# Substitutions in a minibinder against a GIY-YIG nuclease family protein

The target is a GIY-YIG nuclease family protein from Gammaproteobacteria.

Target sequence: MRERMPAVYLMASKRHGTLYVGVTSDLVQRVWQHRTDAAEGFTRKHRVHQLVWYEQATTMESAILREKQLKKWERAWKIEMIERENPAWRDLWPEISGDSSG

Starting binder: QSNLSAEEGLQILVDAKDIEDDFSDDSIVDILIYYASPNNEKLIVKAIERMSKSQRKRVFKKLKQYYALNPSEKYSPEYRLLYRLFKEAIKNQ

Co-folded model of the target and the binder:
């Protein structure tokens, strides 16, 4: 059985740009698809390609509930959450892909 | 042996007041792939029934794209299940 790690994540177009909330069981593959425009949708249309925040979850159902909660949050609350751990709005792709050199 | 976590996760989709507003299309794809199993077929059908006609088509397209990018999984029983359920739902809407 392939290991899957449920996660909730936020993508951004830039610092204080367009935000996109999602849940996945394979964060690396899903973020790669967003970064490369491999799939049609919101992030391709709005050029939302940077991973700026994520939270691994113990279970998929808790991640699903977390996405539902975050999608109802005010934009300012999402920005505050991002900046608490990522004040520079760094693209976090190198952290999750295992390529520390970028 | 028990599918308790699958039932809890899929039930969140089934119970959503506005599934399209609560979850992105990419998230729906990944949730369905995660829980794809014959044991979950009834709940998956109920979740698909919560989607609008346009959302079903968008999610189905993304599902096909996902499996096109994952060649080791494109012939899986899980993909065959989801493919059949979406084809049936779209044909009958």
């Amino acid at each position: 059985m392939r290991e899957r790690m449920p996660a909730v994540y936020l993508m951004a177009s830039k610092r204080h740009g367009t935000l996109y909330v999602g849940v996945t069981s394979d964060l690396v593959q899903r973020v790669w698809q967003h970064r490369t425009d491999a799939a049609e949708g919101f992030t391709r249309k709005h050029r939302v390609h940077q991973l700026v925040w994520y939270e691994q979850a113990t279970t998929m159902e808790s991640a699903i509930l977390r996405e539902k909660q975050l999608k109802k949050w005010e934009r300012a609350w999402k920005i505050e959450m991002i900046e608490r751990e990522n004040p520079a709005w760094r693209d976090l792709w190198p952290e999750i892909s295992g390529d520390s050199s970028g | 042996q028990s599918n308790l976590s699958a039932e809890e996760g899929l039930q969140i989709l089934v119970d959503a007041k506005d599934i399209e507003d609560d979850f992105s299309d990419d998230s729906i794809v990944d949730i369905l792939i995660y829980y794809a199993s014959p044991n979950n077929e009834k709940l998956i059908v109920k979740a698909i029934e919560r989607m609008s006609k346009s959302q079903r088509k968008r999610v189905f397209k993304k599902l096909k794209q996902y499996y096109a990018l994952n060649p080791s999984e494109k012939y899986s029983p899980e993909y065959r299940l989801l493919y059949r359920l979406f084809k049936e739902a779209i044909k009958n809407q």

Every structure and binding outcome here comes from prediction, not measurement.

## Round 1: M51I + L69F

M51I + L69F presumably makes the binder far inferior to the current lead, the starting design. Binder position 51 makes no lasting target contact with either side chain. In helix 4, L69 rests against target Q33, whereas F69 lies against W32 and A38, and binder I31 loses target M60. These shifts do not clearly explain so large a drop.

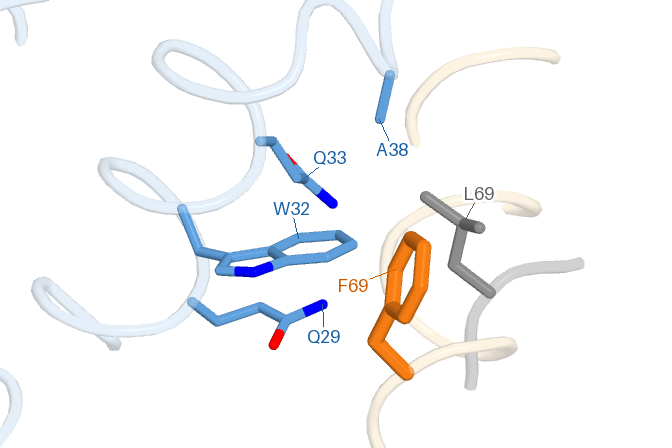
L69F near target Q29, W32, Q33 and A38, with the old side chain gray, the new one orange and target residues blue. Each close-up shows one of several predicted models, with close polar atoms joined by dashes; only those that persist from model to model count as bonds in the text.

## Round 2: S5T + D30P

S5T + D30P is predicted to be highly detrimental to binding, and the variant cannot be placed reliably on the target. Binder S5 only grazes target E61, but D30 hydrogen-bonds to target T24 and forms a salt bridge with R30. Proline can do neither and may also distort helix 2, making it the likelier culprit.

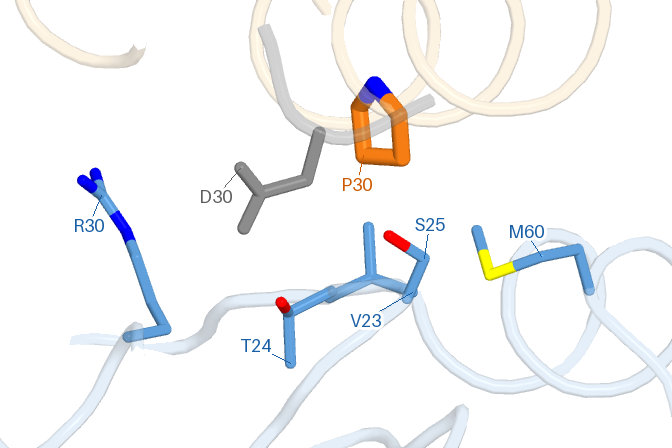
D30P beside target T24, S25 and R30.

## Round 3: F23Y + Y66Q

For F23Y + Y66Q, binding probably deteriorates sharply. At binder loop position 23, tyrosine keeps phenylalanine's contacts with target I64, E67 and K68. Binder Y66 leans on target Q29, while Q66 hydrogen-bonds to R30 and Q33. Binder S27 gains packing against target V23, and binder E73 loses its salt bridge to target R4. Burying the added hydroxyl could be costly, but the contacts leave the cause unclear.

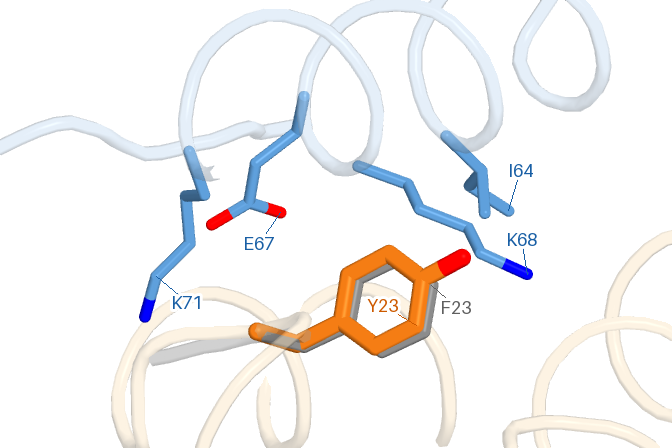
F23Y among target I64, E67, K68 and K71.

## Round 4: E8R + Y34E

E8R + Y34E seems to hurt predicted binding severely, leaving no dependable model of the complex. Binder E8 sits close to the like-charged target E61, so arginine looks chemically reasonable there. Binder Y34, however, covers target S25 and M60. Glutamate replaces that broad ring with a charge beside methionine, which may outweigh anything arginine offers.

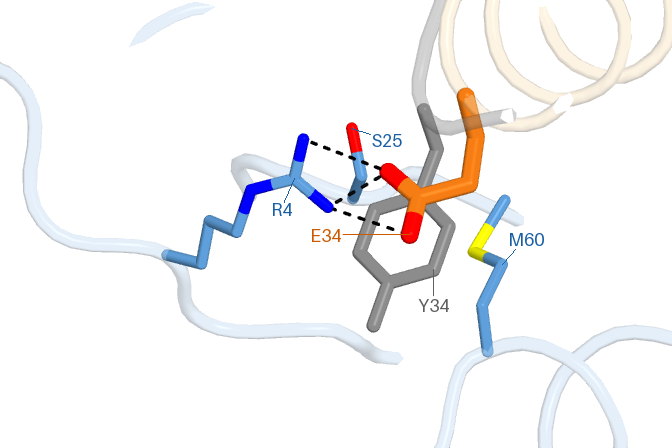
Y34E near target R4, S25 and M60.

## Round 5: S5K + S27I

As a binder, S5K + S27I is presumably much inferior to the current lead, and its position on the target becomes uncertain. Binder S5 is peripheral, but S27 in helix 2 hydrogen-bonds to the backbone of target V23 and to E67. Isoleucine adds bulk and removes the hydroxyl, plausibly leaving those polar groups without a partner.

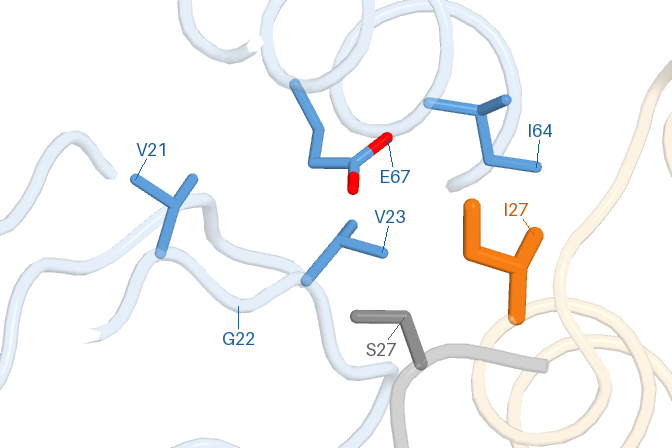
S27I beside target G22, V23 and E67.

## Round 6: E8D + I31L + Y34M + E73T

This combination is predicted to be very damaging to binding, with no convincing arrangement of the two chains. Binder I31 fits against target V23, M60 and I64, and Y34 also touches M60. Leucine and methionine preserve the nonpolar character but change the shape. E8D keeps a negative charge near target E61, and E73T removes the partner of target R4. No single cause can be separated out.

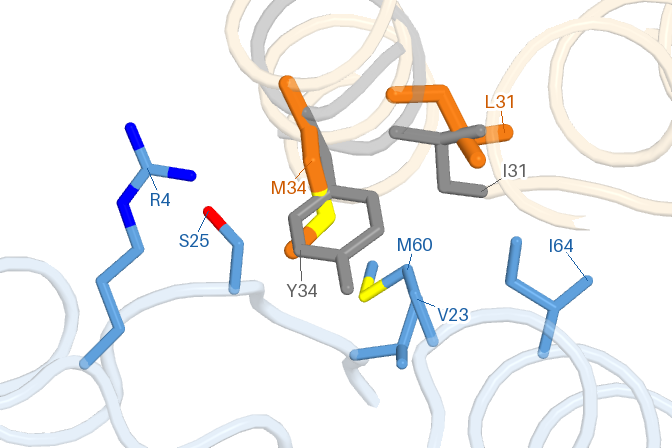
Y34M and I31L near target V23, S25, M60 and I64.

## Round 7: D30V + K61W

With D30V + K61W, binding probably falls steeply, and no reliable complex emerges. Both original residues form salt bridges, binder D30 with target R30 and binder K61 with target E40. Neither nonpolar replacement can pair with a charge, and valine also forfeits the hydrogen bond to target T24. Either loss could matter.

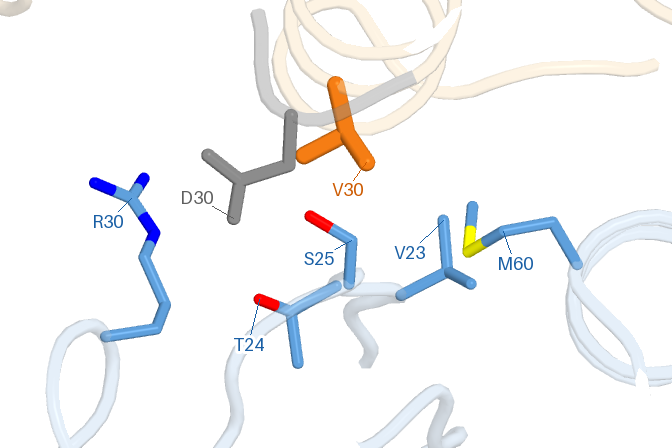
D30V beside target T24, S25 and R30.

## Round 8: F23V + D26E + S27D + D30E

This set seems to hurt predicted binding badly, and the docking is unresolved. Valine shrinks the binder side chain that meets target I64, E67 and K68. Binder D26 and D30 both pair with target R30, and glutamates keep their charge while changing their reach. S27D puts an acid where serine bonds to target E67, inviting repulsion.

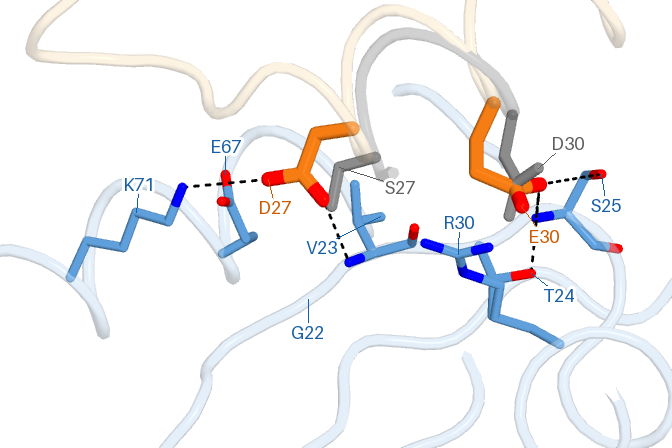
D30E and S27D near target V23, T24, R30 and E67.

## Round 9: D30W + K62L

D30W + K62L presumably leaves the binder far weaker than the current lead, without a trustworthy placement. Tryptophan brings a large, uncharged ring to the spot where binder D30 engages target T24 and R30. Leucine removes the amine with which binder K62 can reach the backbone of target E40. Crowding and lost polar pairing are both plausible causes.

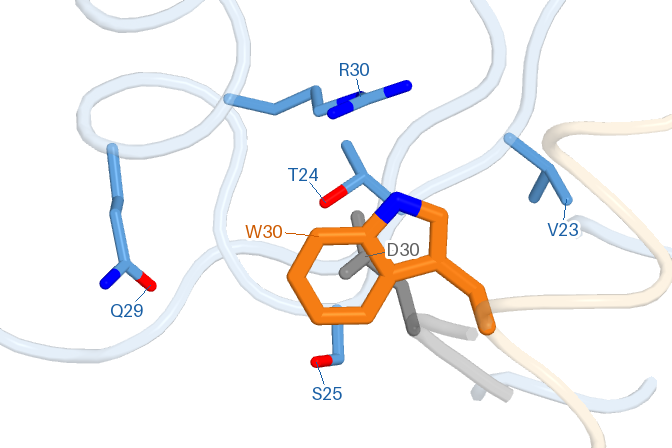
D30W beside target T24, Q29 and R30.

## Round 10: I12L + F23L + V29Y + E73R

These substitutions are predicted to be strongly detrimental to binding, and the complex is poorly defined. Binder I12 touches target I64 and L65, and F23 also meets I64, so the leucines reshape a shared nonpolar patch. V29Y enlarges a binder residue that just brushes target R30, while E73R turns an attraction to target R4 into potential repulsion.

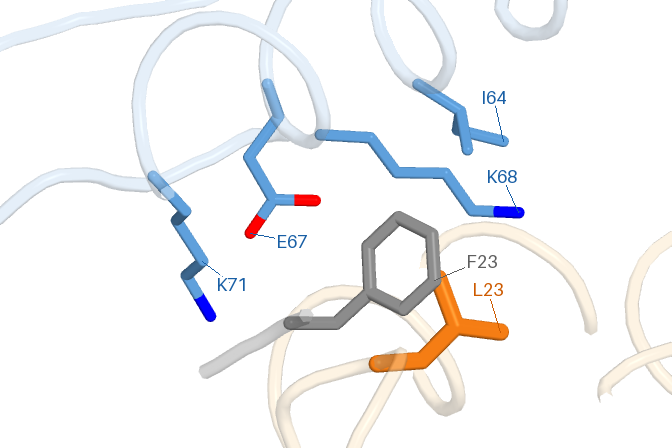
F23L among target I64, E67, K68 and K71.

## Round 11: D21E + I31L

For D21E + I31L, binding probably deteriorates greatly, with no settled binding mode. Binder D21 has only a glancing contact with target K71, whereas I31 nestles against V23, M60 and I64. Leucine branches farther from the backbone and may fit that surface poorly. This would agree with round 6, although neither round tests I31L alone.

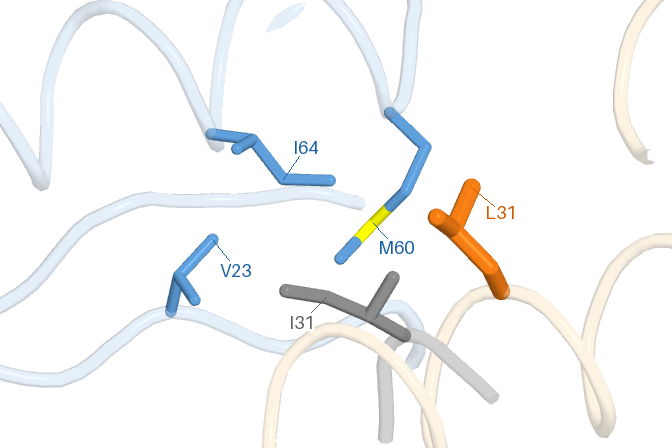
I31L against target V23, M60 and I64.

## Round 12: S5P + D22E + F23L + Y34E

This group seems very harmful to predicted binding and gives no credible complex. The binder loses the aromatic rings facing target I64 and M60, and both F23L and Y34E have already appeared in poorly rated variants. D22E also lengthens the binder residue lying against target K68, while proline constrains the backbone near the start of helix 1.

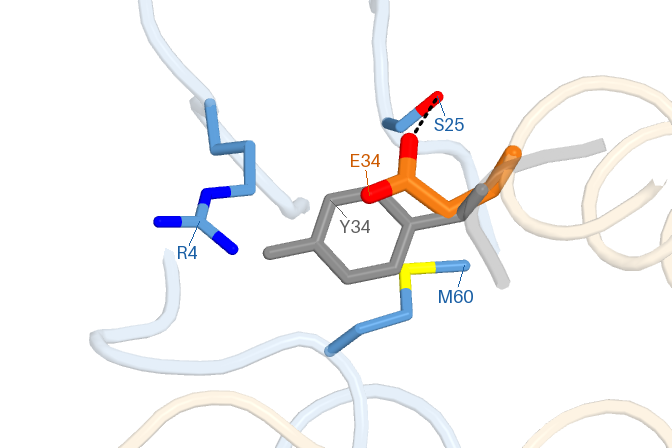
Y34E near target R4, S25 and M60.

## Round 13: D26E + Q65H

D26E + Q65H presumably puts the binder well below the current lead, and its placement is unreliable. Binder D26 hydrogen-bonds to target Y20, forms a salt bridge with R30 and touches H34. Glutamate's extra methylene may push the carboxylate out of register, so conserving charge need not conserve an interaction. Binder Q65 only skims target A39, but histidine could still contribute to the drop.

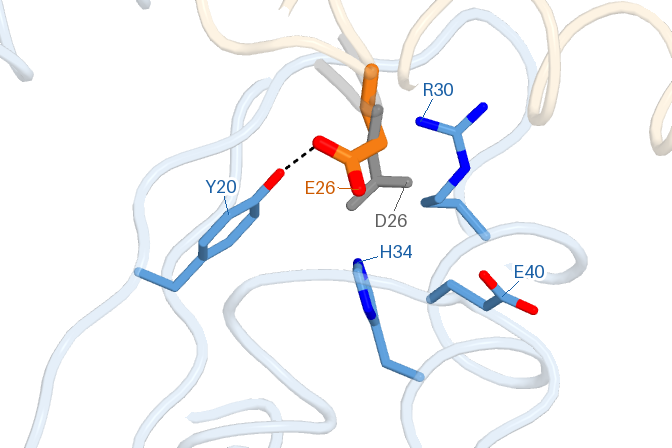
D26E among target Y20, R30, H34 and E40.

## Round 14: S5H + D30M + Y35L + Y66E

This combination is predicted to impair binding heavily, and no bound arrangement is well supported. Methionine cannot reproduce binder D30's polar bonds to target T24 and R30. The binder also gives up the rings of Y35, against target M60, and Y66, against target Q29, while S5H alters the fringe. Every D30 replacement so far accompanies a large loss, though always alongside other substitutions.

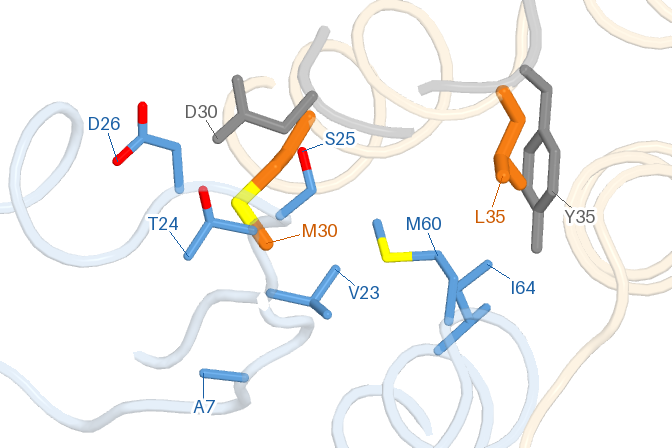
D30M and Y35L near target T24, S25 and M60, with the variant laid onto the earlier design's pose.

## Round 15: S24T + Y35W + K62R + Y66S

Binding probably worsens drastically for this variant, which has no dependable docked structure. Binder S24 hydrogen-bonds to target Y20 and, through its backbone, to E67. Threonine keeps the hydroxyl, but its methyl may crowd this loop. The other substitutions enlarge the ring against target M60, alter the basic group near target E40 and remove the ring against target Q29.

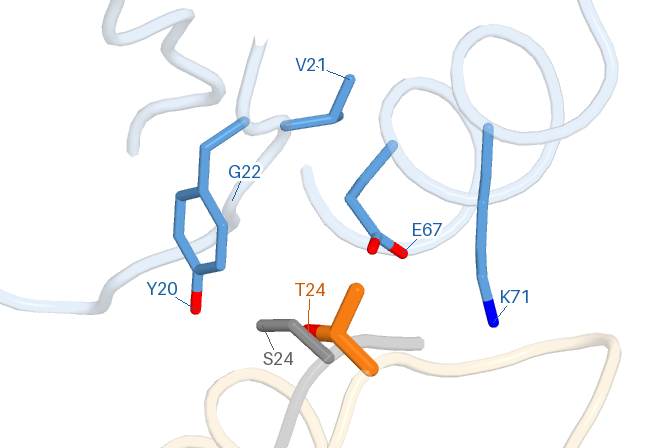
S24T beside target Y20, V21 and E67.

## Round 16: I12V + S27A

I12V + S27A seems to hurt predicted binding greatly, again leaving the complex uncertain. Valine shortens the binder's reach toward target I64 and L65, and alanine cannot make S27's hydrogen bonds to target V23 and E67. Since variants with larger and smaller residues at binder position 27 both fare poorly, the hydroxyl itself may matter. The current lead is still the starting design.

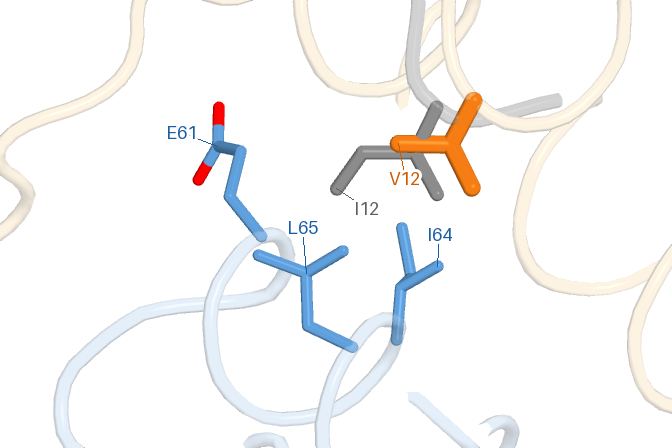
I12V near target E61, I64 and L65.

## Round 17: A16S + A47V + Y66D + L69F

These substitutions presumably make the binder superior to the current lead, and all are carried forward. Where binder Y66 rested on target Q29, D66 forms a salt bridge with R30. Binder F69 keeps leucine's contact with target Q33, S16 lightly touches target K68, and position 47 still has no stable target contact. Binder L13 now meets target I64, while I31 loses target M60 and E73 loses target R4.

The new salt bridge is an appealing explanation, but it is not isolated. Glutamate at this position accompanied a loss in round 14, though that variant also lacked D30. L69F appeared in round 1 too, so its effect may depend on context, or M51I may have caused that drop.

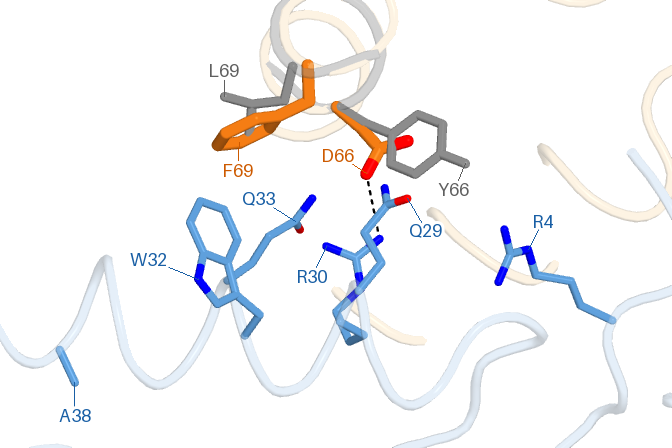
Y66D and L69F near target Q29, R30, Q33 and A38.

## Round 18: E8R + K62S

Applied to the current lead, E8R + K62S is predicted to be beneficial for binding, and both substitutions are kept. Binder R8 still lies against target E61 but removes the clash of like charges. Binder K62 has no persistent target contact in this lead, and neither does serine. Binder S24 gains hydrogen bonds to target E67 and the V21 backbone, and D26 gains packing against target R30.

Relief of repulsion is a plausible reason, though K62S may contribute. The result also suggests that Y34E was the main liability in round 4.

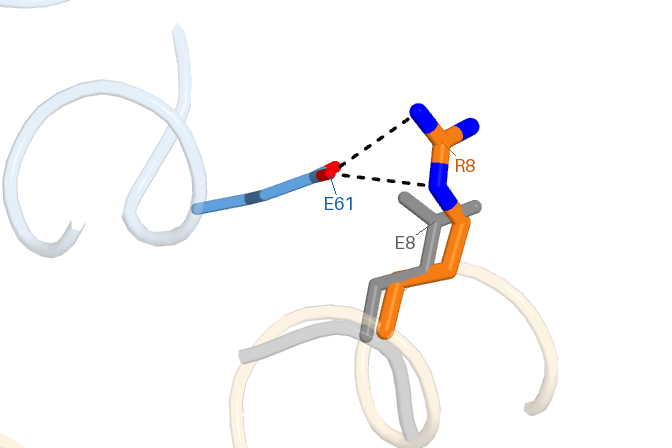
E8R beside target E61.

## The resulting binder

The best design overall carries E8R + A16S + A47V + K62S + Y66D + L69F. It is predicted to bind far better than the start, with a confidently modelled interface.

Final sequence: QSNLSAERGLQILVDSKDIEDDFSDDSIVDILIYYASPNNEKLIVKVIERMSKSQRKRVFKSLKQDYAFNPSEKYSPEYRLLYRLFKEAIKNQ

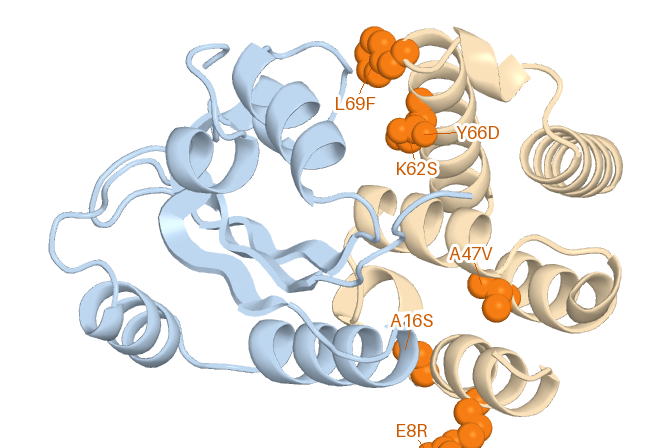
The final complex, with the target pale blue, the binder pale orange and side chains that differ from the start as orange spheres.

## What this target wants from a binder

Because substitutions always came in groups, these preferences are inferences. The predictions favor a polar center built from short side chains. Binder D26, D30 and D66 all pair with target R30, while also hydrogen-bonding to target Y20, T24 and the Q29/Q33 pair, respectively. Binder S24 and S27 bond to target E67 and to the backbone of target V21 and V23.

Beside this center, they favor closely fitted nonpolar residues: binder I12, L13, F23 and I31 around target I64, and Y34 and Y35 over target M60. In helix 4, binder F69 covers target Q33, A38 and A39, and K61 pairs with target E40. Facing target E61, the favored design has arginine at binder position 8.

The predictions argue against lengthening the aspartates at binder positions 26 and 30, removing the charge at 30 or the hydroxyl at 27, or putting an acid at 34. They also suggest caution with seemingly conservative swaps such as I31L and F23Y, since this surface appears sensitive to shape as well as chemistry.